Client: The target is arylsulfate sulfotransferase, possibly just one domain of it: MQKRSLSIAGHRTSIALEPEFWAGLEAIAAERRLSLASLVREIDETRTVQNLSSALRLFVLAFYRDQRIG
The starting design is an antibody Fv, each chain numbered straight through from its own first residue: VH: QVHLVQSGAEVKEPGSSVTVSCKASGGTSNSKVTSWVRQAPGQGLEWMGGISSSIGTATSAQRFQGRVTFTADESTTTVYMDLSSLRSDDTAVYYCARLSYDDDDDEDSSDSLYMESWGQGTLVTVSS VL: EIVMTQSPATLSLSSGERATLSCRASRSVEGILAWYQQKPGQAPRLLIYDASKRATGFSARFAGSGSGTEFTLTISSLQSEDSAIYYCQQYYDKPGKTFGQGTKVEIK

Modelled complex:
């Protein structure tokens, strides 16, 4: 687990993810020309699960799964 | 601010579906999240859900789950709302709104997303 | 779900008077509250964001204040073009964005 503090929804939010997921988020942000904070903000705004760390892991999983299929 | 233009008014039969489009042009926005809000005649505003066109994720209010779908086409800068199984109490004006956040550098800035730019609205009438 | 309650339902005042509109949240939304103005036949228009920041195109006569559960919109010198319905909206909760039921402002 690696904790990072991000400014989300007017708060410094501490998020704990495995390093592989942080690397995945950074790669996706770079590919989409978004800052990490912007990517996390948009995932948070459109999430369907209550837990933000879960939403982030699921997003990374779906992105790489879809990339392999497509 | 982006300019949002919605598709025209529609008259629908009960049980059918409707698609409302929302095309963005001009201006700038610091997010690609679009929310959908409806307003029945003489009533208040009701949030339906939203979609990020930059990452493709969408969410909907629980009362519309199973009936509403949001999609985006980045090549045309257009977002779509599809509402199925229409009934007479779905008669409303449907608005799209582009969300933005305050990216000012001061310490009391919020990164929370508010509805900055609104489309003109689309009246959907479901006949009884 | 966070319930937003506005009062009064209708505010009928003379031109030049000070209008005070209230918005109460059922749980703290901190400062993550917006106000929208809607005139008849028009889309809502962002007026105040983050509780107190005024949107582009609105006069300094409009001021928002409050935090937590109690919020106020003040119009310091009411003009005829201010006749509209005003909605508060919390965007603190995810996914549950909610609007108040509105306050109609009328000029006598």
């Amino acid at each position: 687990m690696q904790k990072r503090s991000l400014s989300i929804a007017g708060h410094r939010t501490s998020i704990a993810l495995e390093p592989e997921f942080w690397a995945g988020l950074e790669a996706i942000a770079a590919e989409r020309r978004l800052s990490l904070a912007s990517l996390v903000r948009e995932i948070d705004e459109t999430r369907t699960v209550q837990n933000l760390s879960s939403a982030l892991r699921l997003f990374v999983l779906a992105f790489y799964r879809d990339q392999r299929i497509g | 601010q982006v300019h949002l233009v919605q598709s025209g008014a529609e008259v629908k039969e009960p049980g059918s579906s409707v698609t409302v489009s929302c095309k963005a042009s001009g201006g700038t926005s610091n997010s690609k999240v679009t929310s959908w809000v409806r307003q029945a005649p003489g009533q208040g505003l009701e949030w339906m859900g939203g979609i990020s066109s930059s990452i493709g994720t969408a969410t909907s209010a629980q009362r519309f789950q199973g009936r509403v779908t949001f999609t985006a086409d980045e090549s045309t800068t257009t977002v779509y709302m599809d509402l199925s199984s229409l009934r007479s109490d779905d008669t409303a004006v449907y608005y799209c709104a582009r969300l933005s956040y305050d990216d000012d550098d001061d310490e009391d800035s919020s990164d929370s997303l508010y509805m900055e730019s609104w489309g003109q609205g689309t009246l959907v009438t479901v006949s009884s | 779900e966070i319930v937003m309650t506005q009062s009064p339902a209708t505010l009928s005042l003379s031109s030049g008077e000070r209008a005070t509109l209230s918005c109460r949240a059922s749980r703290s939304v901190e400062g993550i509250l917006a106000w929208y103005q809607q005139k008849p036949g028009q889309a809502p228009r962002l007026l105040i964001y983050d509780a107190s920041k005024r949107a582009t195109g609105f006069s300094a006569r409009f001021a928002g204040s409050g935090s937590g559960t109690e919020f106020t919109l003040t119009i310091s010198s009411l003009q005829s073009e201010d006749s509209a319905i005003y909605y508060c909206q919390q965007y603190y909760d995810k996914p549950g964005k909610t609007f108040g039921q509105g306050t109609k402002v009328e000029i006598k």

Consultant: The structures are computed, and so is every gain, loss or neutral result discussed here; none of it is measured.

Client: In the first trial, heavy I55N changes a residue in the second heavy-chain loop, CDR-H2. The isoleucine packs against the target's L39, E42, I43 and F59. I hope you don't mind my asking, but does I55N reduce how well the binder holds onto the target?

Consultant: Yes, the predicted hold is greatly reduced, so the running best remains the starting design. With N55, the model no longer places the binder confidently on the target. The likely reason is polarity: asparagine is a poor replacement for a greasy side chain among L39, I43 and F59.

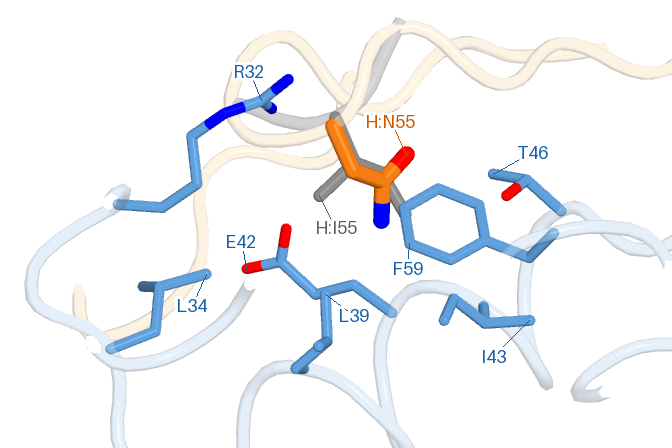
Heavy I55N, with the old side chain in gray, the new one in orange and target residues including L39, E42, I43 and F59 in blue. The close-ups each come from a single predicted structure, whose polar contacts are dashed; the description keeps to bonds found in a majority of the models.

Client: The next trial is light Y92F, in CDR-L3. The tyrosine only grazes the target's H11. Does Y92F leave binding intact?

Consultant: Yes, predicted binding is essentially untouched, and the swap isn't carried forward. F92 has no lasting contact with the target. The tyrosine's hydroxyl was probably contributing little, since the two side chains differ only by that group.

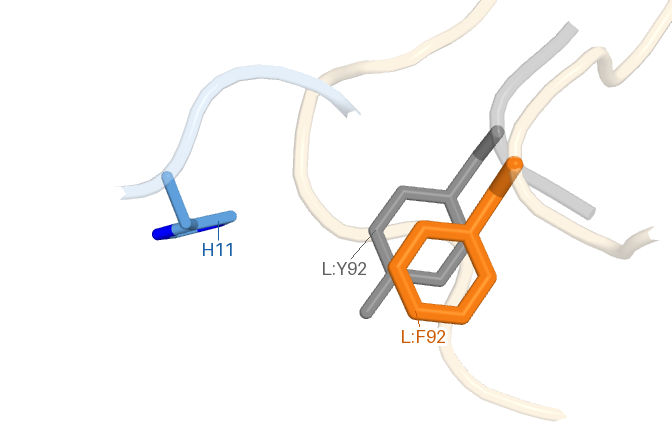
Light Y92F beside target residue H11.

Client: Then heavy L99V, in CDR-H3, where the leucine packs against the target's E45. Characterise the binding outcome of L99V.

Consultant: Impaired binding, by prediction, so the running best keeps L99. The model finds no pose it trusts with V99. Both side chains are greasy, so lost size is the likelier culprit, though without a reliable pose the contacts can't confirm that.

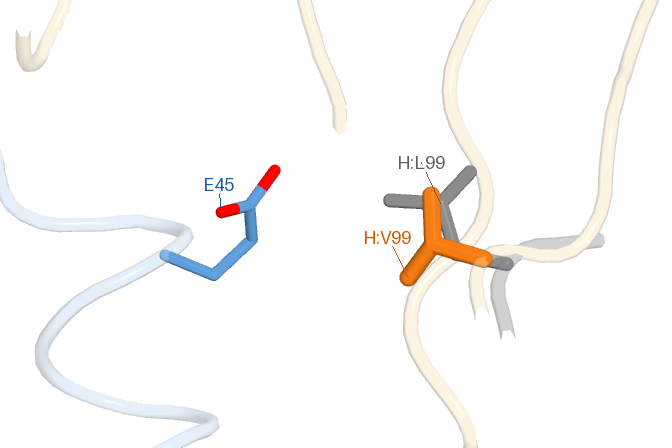
Heavy L99V beside target residue E45.

Client: Back in CDR-H2, the trial is heavy T57M. The threonine's side chain hydrogen-bonds to the target's T46 and packs on F59. Would you keep the T57M variant or drop it?

Consultant: Either way; predicted binding doesn't shift, and the running best keeps T57. M57 packs on I43, T46 and F59, but its hydrogen bond to T46 is gone. Nearby, heavy T59 also loses its hydrogen bond to the backbone of R47. The extra greasy contact may roughly pay for those polar losses.

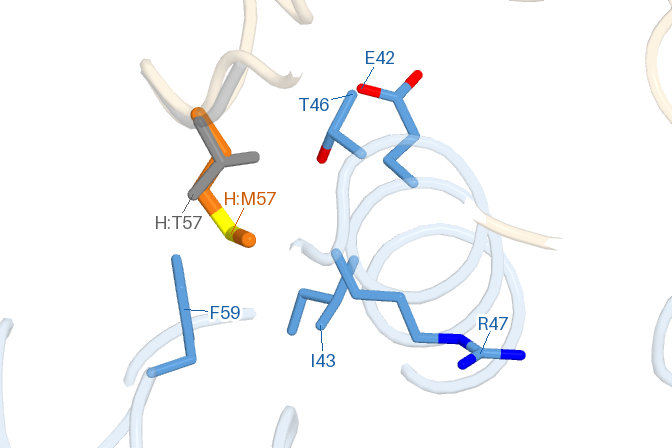
Heavy T57M among target residues E42, I43, T46, R47 and F59.

Client: Also in CDR-H2 is heavy S54A. The serine's backbone hydrogen-bonds to the target's R32, and its side chain hydrogen-bonds to E42. Would S54A be a step backward for this binder?

Consultant: No, a step forward in the predictions, and A54 joins the running best. The backbone bond to R32 survives. Heavy S31 now hydrogen-bonds to E42, light K94 packs on D44, and heavy V33 shifts its packing from E42 to T46, while heavy S112 lets go of A9. Perhaps alanine costs little because S31 supplies a polar partner for E42 in place of the lost hydroxyl.

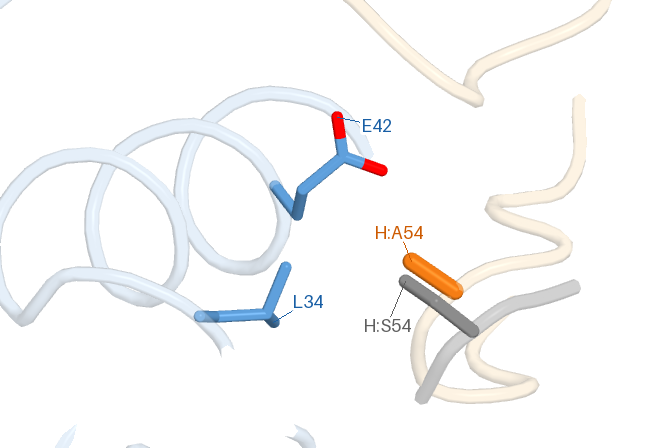
Heavy S54A beside target residues L34 and E42.

Client: Now heavy D105E, far along CDR-H3. The aspartate has no lasting contact with the target. I hope you don't mind my asking, but does D105E reduce how well the binder holds onto the target?

Consultant: No, the predicted hold is unaffected, and D105 stays in the running best. E105 doesn't reach the target either, although heavy S112 packs on A9 again. The swap keeps the negative charge and adds a little length, well clear of the target, so a flat result is unsurprising.

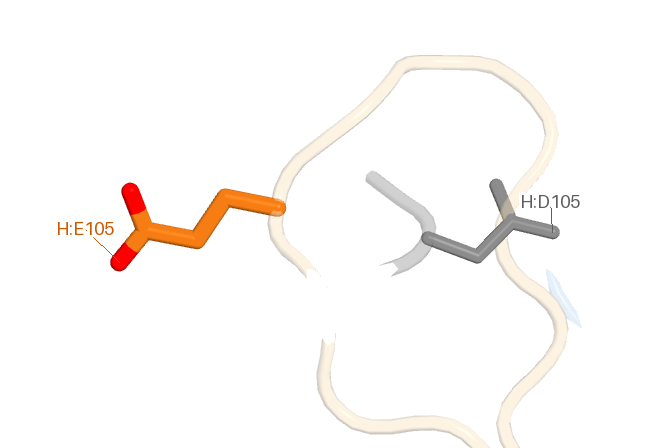
Heavy D105E, with the old binder laid onto the new pose and no target residue close enough to draw.

Client: Same loop, heavy D108G. This aspartate has no steady target contact either. Does D108G leave binding intact?

Consultant: Yes, the prediction barely moves, and the running best keeps D108. G108 also makes no steady contact. Here the charge is removed altogether, which suggests that it wasn't doing much for the interface.

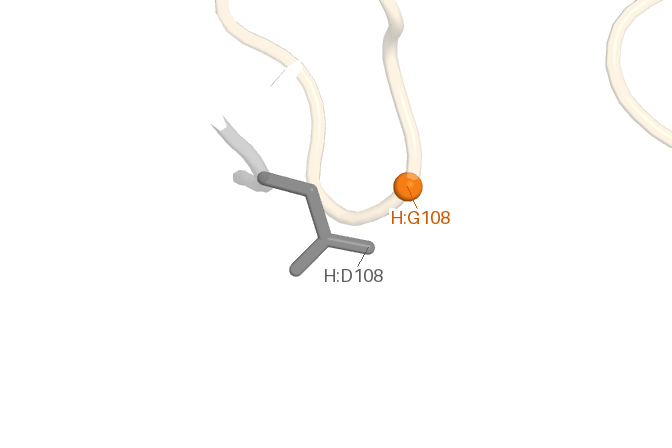
Heavy D108G, with the old binder laid onto the new pose and no target residue close enough to draw.

Client: In CDR-H2 again, the trial is heavy A58Y. The alanine just brushes the target's T46 and T48. Characterise the binding outcome of A58Y.

Consultant: Unchanged binding, as predicted, so A58 stays. Y58 brushes the same two threonines and no more, while heavy I55 loses its packing on L39. The large aromatic ring seems to find nothing extra to hold here.

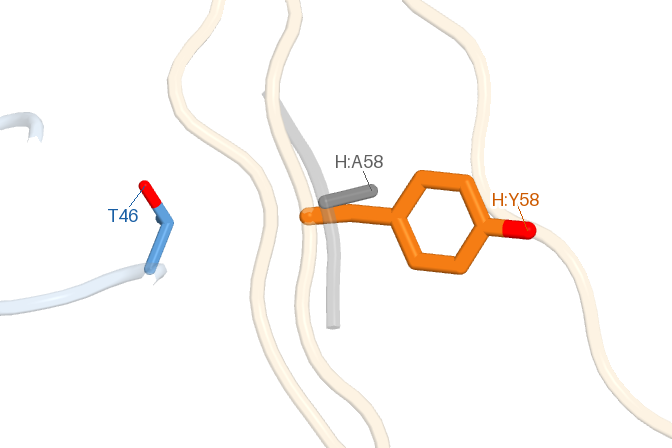
Heavy A58Y beside target residue T46.

Client: Over to CDR-L3 and light P95M. The proline lightly touches the target's R47 and T48. Would you keep the P95M variant or drop it?

Consultant: Keep it; predicted binding improves, and M95 enters the running best alongside heavy A54. The methionine packs on T48, V49 and Q50. Its longer, greasy side chain probably covers more of this target loop than proline could.

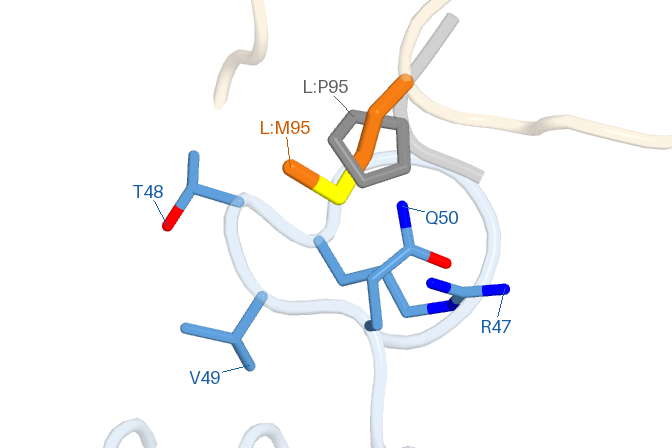
Light P95M beside target residues R47, T48, V49 and Q50.

Client: Next is heavy D111E in CDR-H3. In the running best, the aspartate packs on the target's H11. Would D111E be a step backward for this binder?

Consultant: No, more like standing still in the predictions, so D111 is retained. E111 keeps the packing on H11 and adds a hydrogen bond to T13. The longer acid can evidently reach another partner, but that bond seems to be worth little overall.

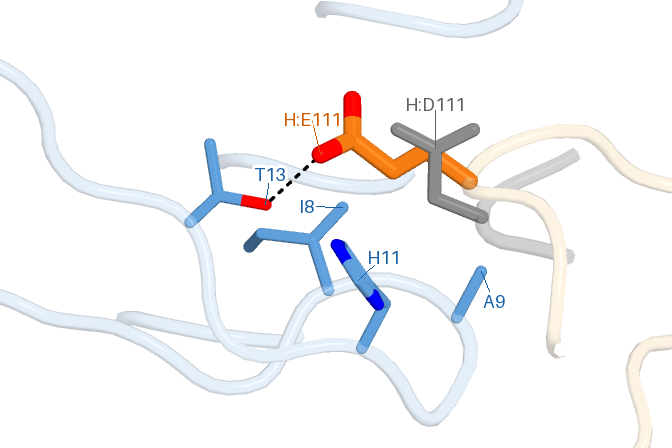
Heavy D111E beside target residues I8, A9, H11 and T13.

Client: Now heavy S52L, in CDR-H2. The serine hydrogen-bonds to the target's E42 and packs against it. I hope you don't mind my asking, but does S52L reduce how well the binder holds onto the target?

Consultant: Yes, the predicted hold drops sharply, and S52 stays in the running best. The model has no reliable placement for the L52 version. Leucine can't replace the serine's hydrogen bond, which would leave a greasy side chain facing a charged glutamate.

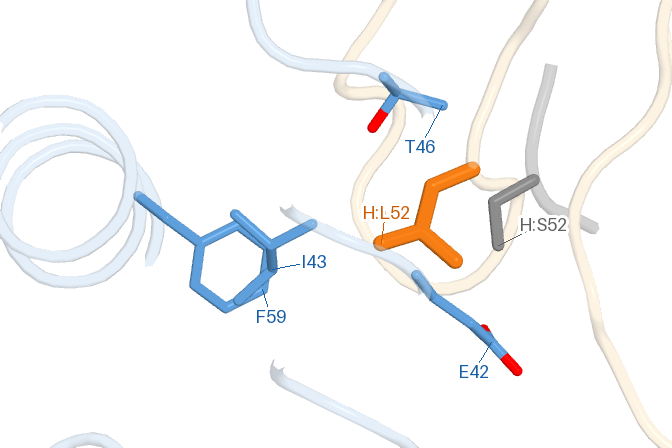
Heavy S52L beside target residues E42, I43, T46 and F59.

Client: Position 58 comes up again with heavy A58L, the alanine still just brushing T46 and T48. Does A58L leave binding intact?

Consultant: Yes, it's predicted to hold about as well as before, and the running best still has A58. L58 makes the same faint contacts. Like the tyrosine tried here, the added bulk appears to gain no real grip.

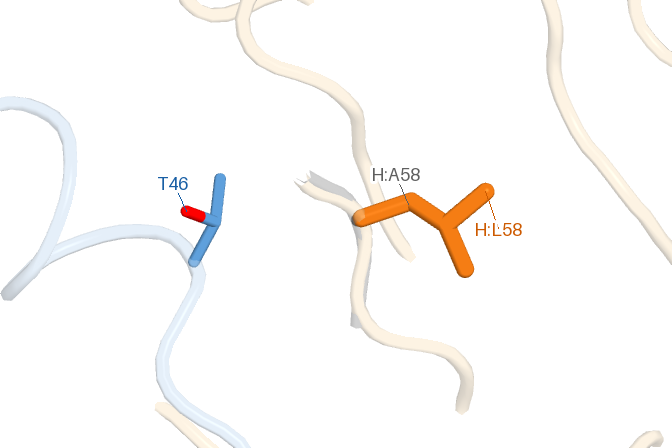
Heavy A58L beside target residue T46.

Client: Then heavy L113Y, near the end of CDR-H3. The leucine packs on the target's R41 and E45. Characterise the binding outcome of L113Y.

Consultant: Impaired binding, according to the prediction, so L113 stays. Y113 still packs on R41 and E45 and gains a hydrogen bond to E42, but heavy S31 loses its own bond to E42. That looks like an even trade, so the contacts don't explain the loss.

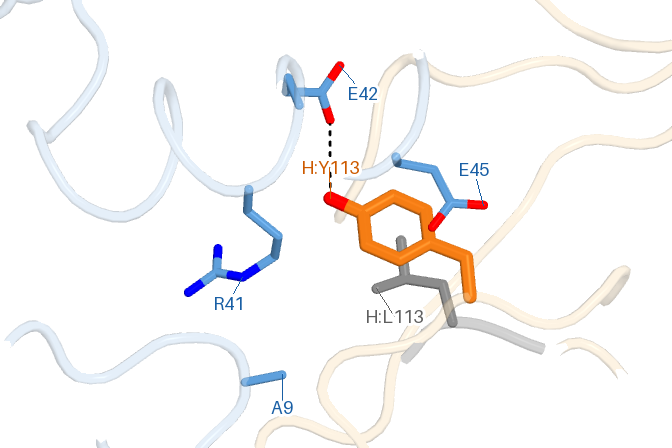
Heavy L113Y beside target residues A9, R41, E42 and E45.

Client: That brings us to heavy S31R, in CDR-H1, where the serine's side chain hydrogen-bonds to the target's E42. Would you keep the S31R variant or drop it?

Consultant: Drop it; predicted binding suffers, and S31 remains in the running best. R31 hydrogen-bonds to the backbone of R33 and packs on L34 instead of pairing with E42. Light K97 gains a hydrogen bond to the backbone of E45, but heavy K32's backbone bond to E42 and heavy L99's packing on E45 both go. The much larger side chain may be disturbing its neighbours.

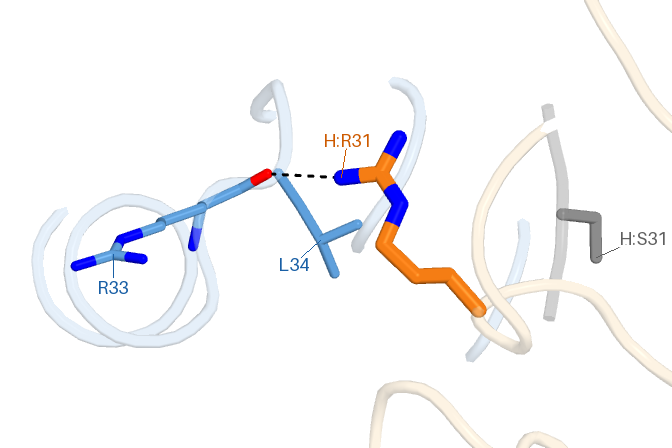
Heavy S31R beside target residues R33 and L34, with the old binder laid onto the new pose.

Client: At position 111 once more, the trial is heavy D111G. The aspartate packs on the target's H11. Would D111G be a step backward for this binder?

Consultant: No, a step forward by prediction, and G111 is carried forward with heavy A54 and light M95. The glycine itself only skims I8, A9 and H11. The gains are elsewhere: backbone hydrogen bonds from heavy N30 to R41 and from heavy S109 to H11. Removing the side chain may give the binder room to settle into them.

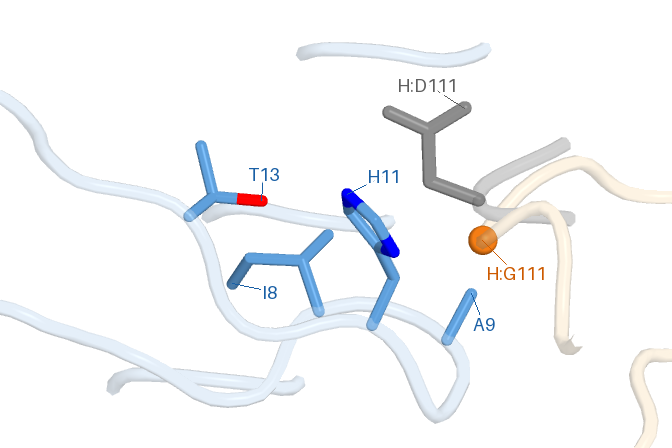
Heavy D111G beside target residues I8, A9, H11 and T13.

Client: What about putting a large side chain at that spot, with heavy G111R? The glycine only skims I8, A9 and H11. I hope you don't mind my asking, but does G111R reduce how well the binder holds onto the target?

Consultant: No, the predicted hold is unaffected, and the running best keeps G111. R111 packs on I8, H11 and D44 and forms a salt bridge with D44, but it also sits near R47, which carries the same charge. That repulsion may cancel the attraction.

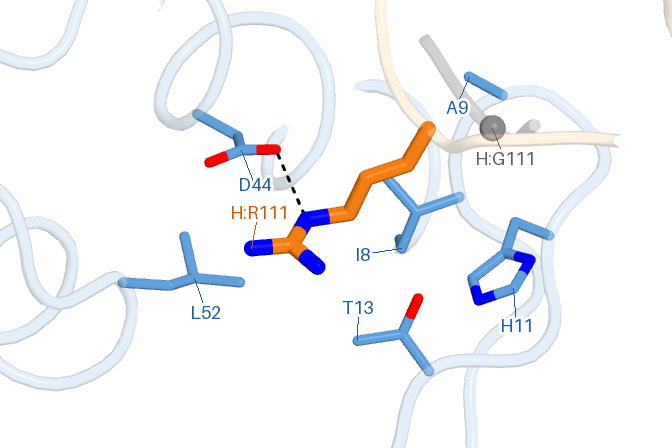
Heavy G111R beside target residues including I8, H11 and D44.

Client: And heavy K32R, in CDR-H1? The lysine's backbone hydrogen-bonds to the target's E42. Does K32R leave binding intact?

Consultant: Yes, the prediction is essentially level, and K32 stays. R32 keeps the backbone bond, though heavy S31 loses its hydrogen bond to E42. Both side chains are positively charged, and the direct contact comes from the backbone, so a small effect makes sense.

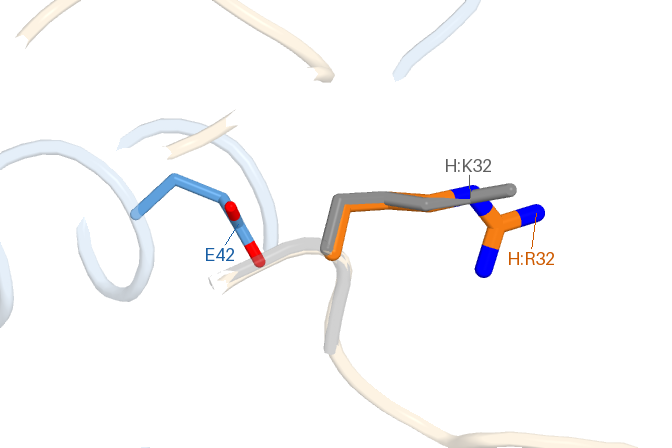
Heavy K32R beside target residue E42.

Client: So which design finishes as the overall best?

Consultant: The one carrying heavy S54A + D111G and light P95M, predicted to bind far better than the starting design. Whether it really binds is unknown.
Final design: VH: QVHLVQSGAEVKEPGSSVTVSCKASGGTSNSKVTSWVRQAPGQGLEWMGGISSAIGTATSAQRFQGRVTFTADESTTTVYMDLSSLRSDDTAVYYCARLSYDDDDDEDSSGSLYMESWGQGTLVTVSS VL: EIVMTQSPATLSLSSGERATLSCRASRSVEGILAWYQQKPGQAPRLLIYDASKRATGFSARFAGSGSGTEFTLTISSLQSEDSAIYYCQQYYDKMGKTFGQGTKVEIK

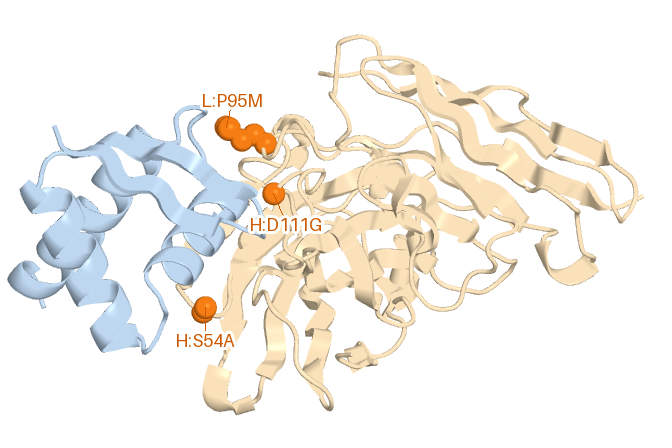
The whole final complex, with the target in pale blue, the binder in pale orange and the side chains that differ from the start as orange spheres.

Client: What does this target want from a binder, then?

Consultant: The predictions favor a greasy side chain at heavy 55, facing I43 and F59; asparagine there is heavily penalised. They favor leucine at heavy 99 and 113, beside E45, over the valine and tyrosine tried.

Around the acidic E42, they favor small polar residues: serine at heavy 52, where leucine fares very badly, and at heavy 31, where arginine does worse. Not every hydroxyl is needed, since alanine does better at heavy 54. Heavy K32 meets E42 through its backbone, so arginine serves about equally well.

On the light chain, a long, greasy residue at 95 suits the loop of T48, V49 and Q50. In the final model, light K94 and K97 form salt bridges with the acidic D44 and E45, a sensible match of charge, although neither lysine was varied.

At heavy 111, glycine is preferred to aspartate, while arginine merely matches glycine, so a new salt bridge is no guarantee of a gain. Heavy 57 tolerates either threonine or methionine. Heavy 58, 105 and 108 and light 92 look forgiving of the swaps tried, making them poor places to expect improvement from similar changes.

What to avoid is a polar side chain in the greasy patch, a greasy one against E42 at heavy 52, or extra bulk at heavy 31.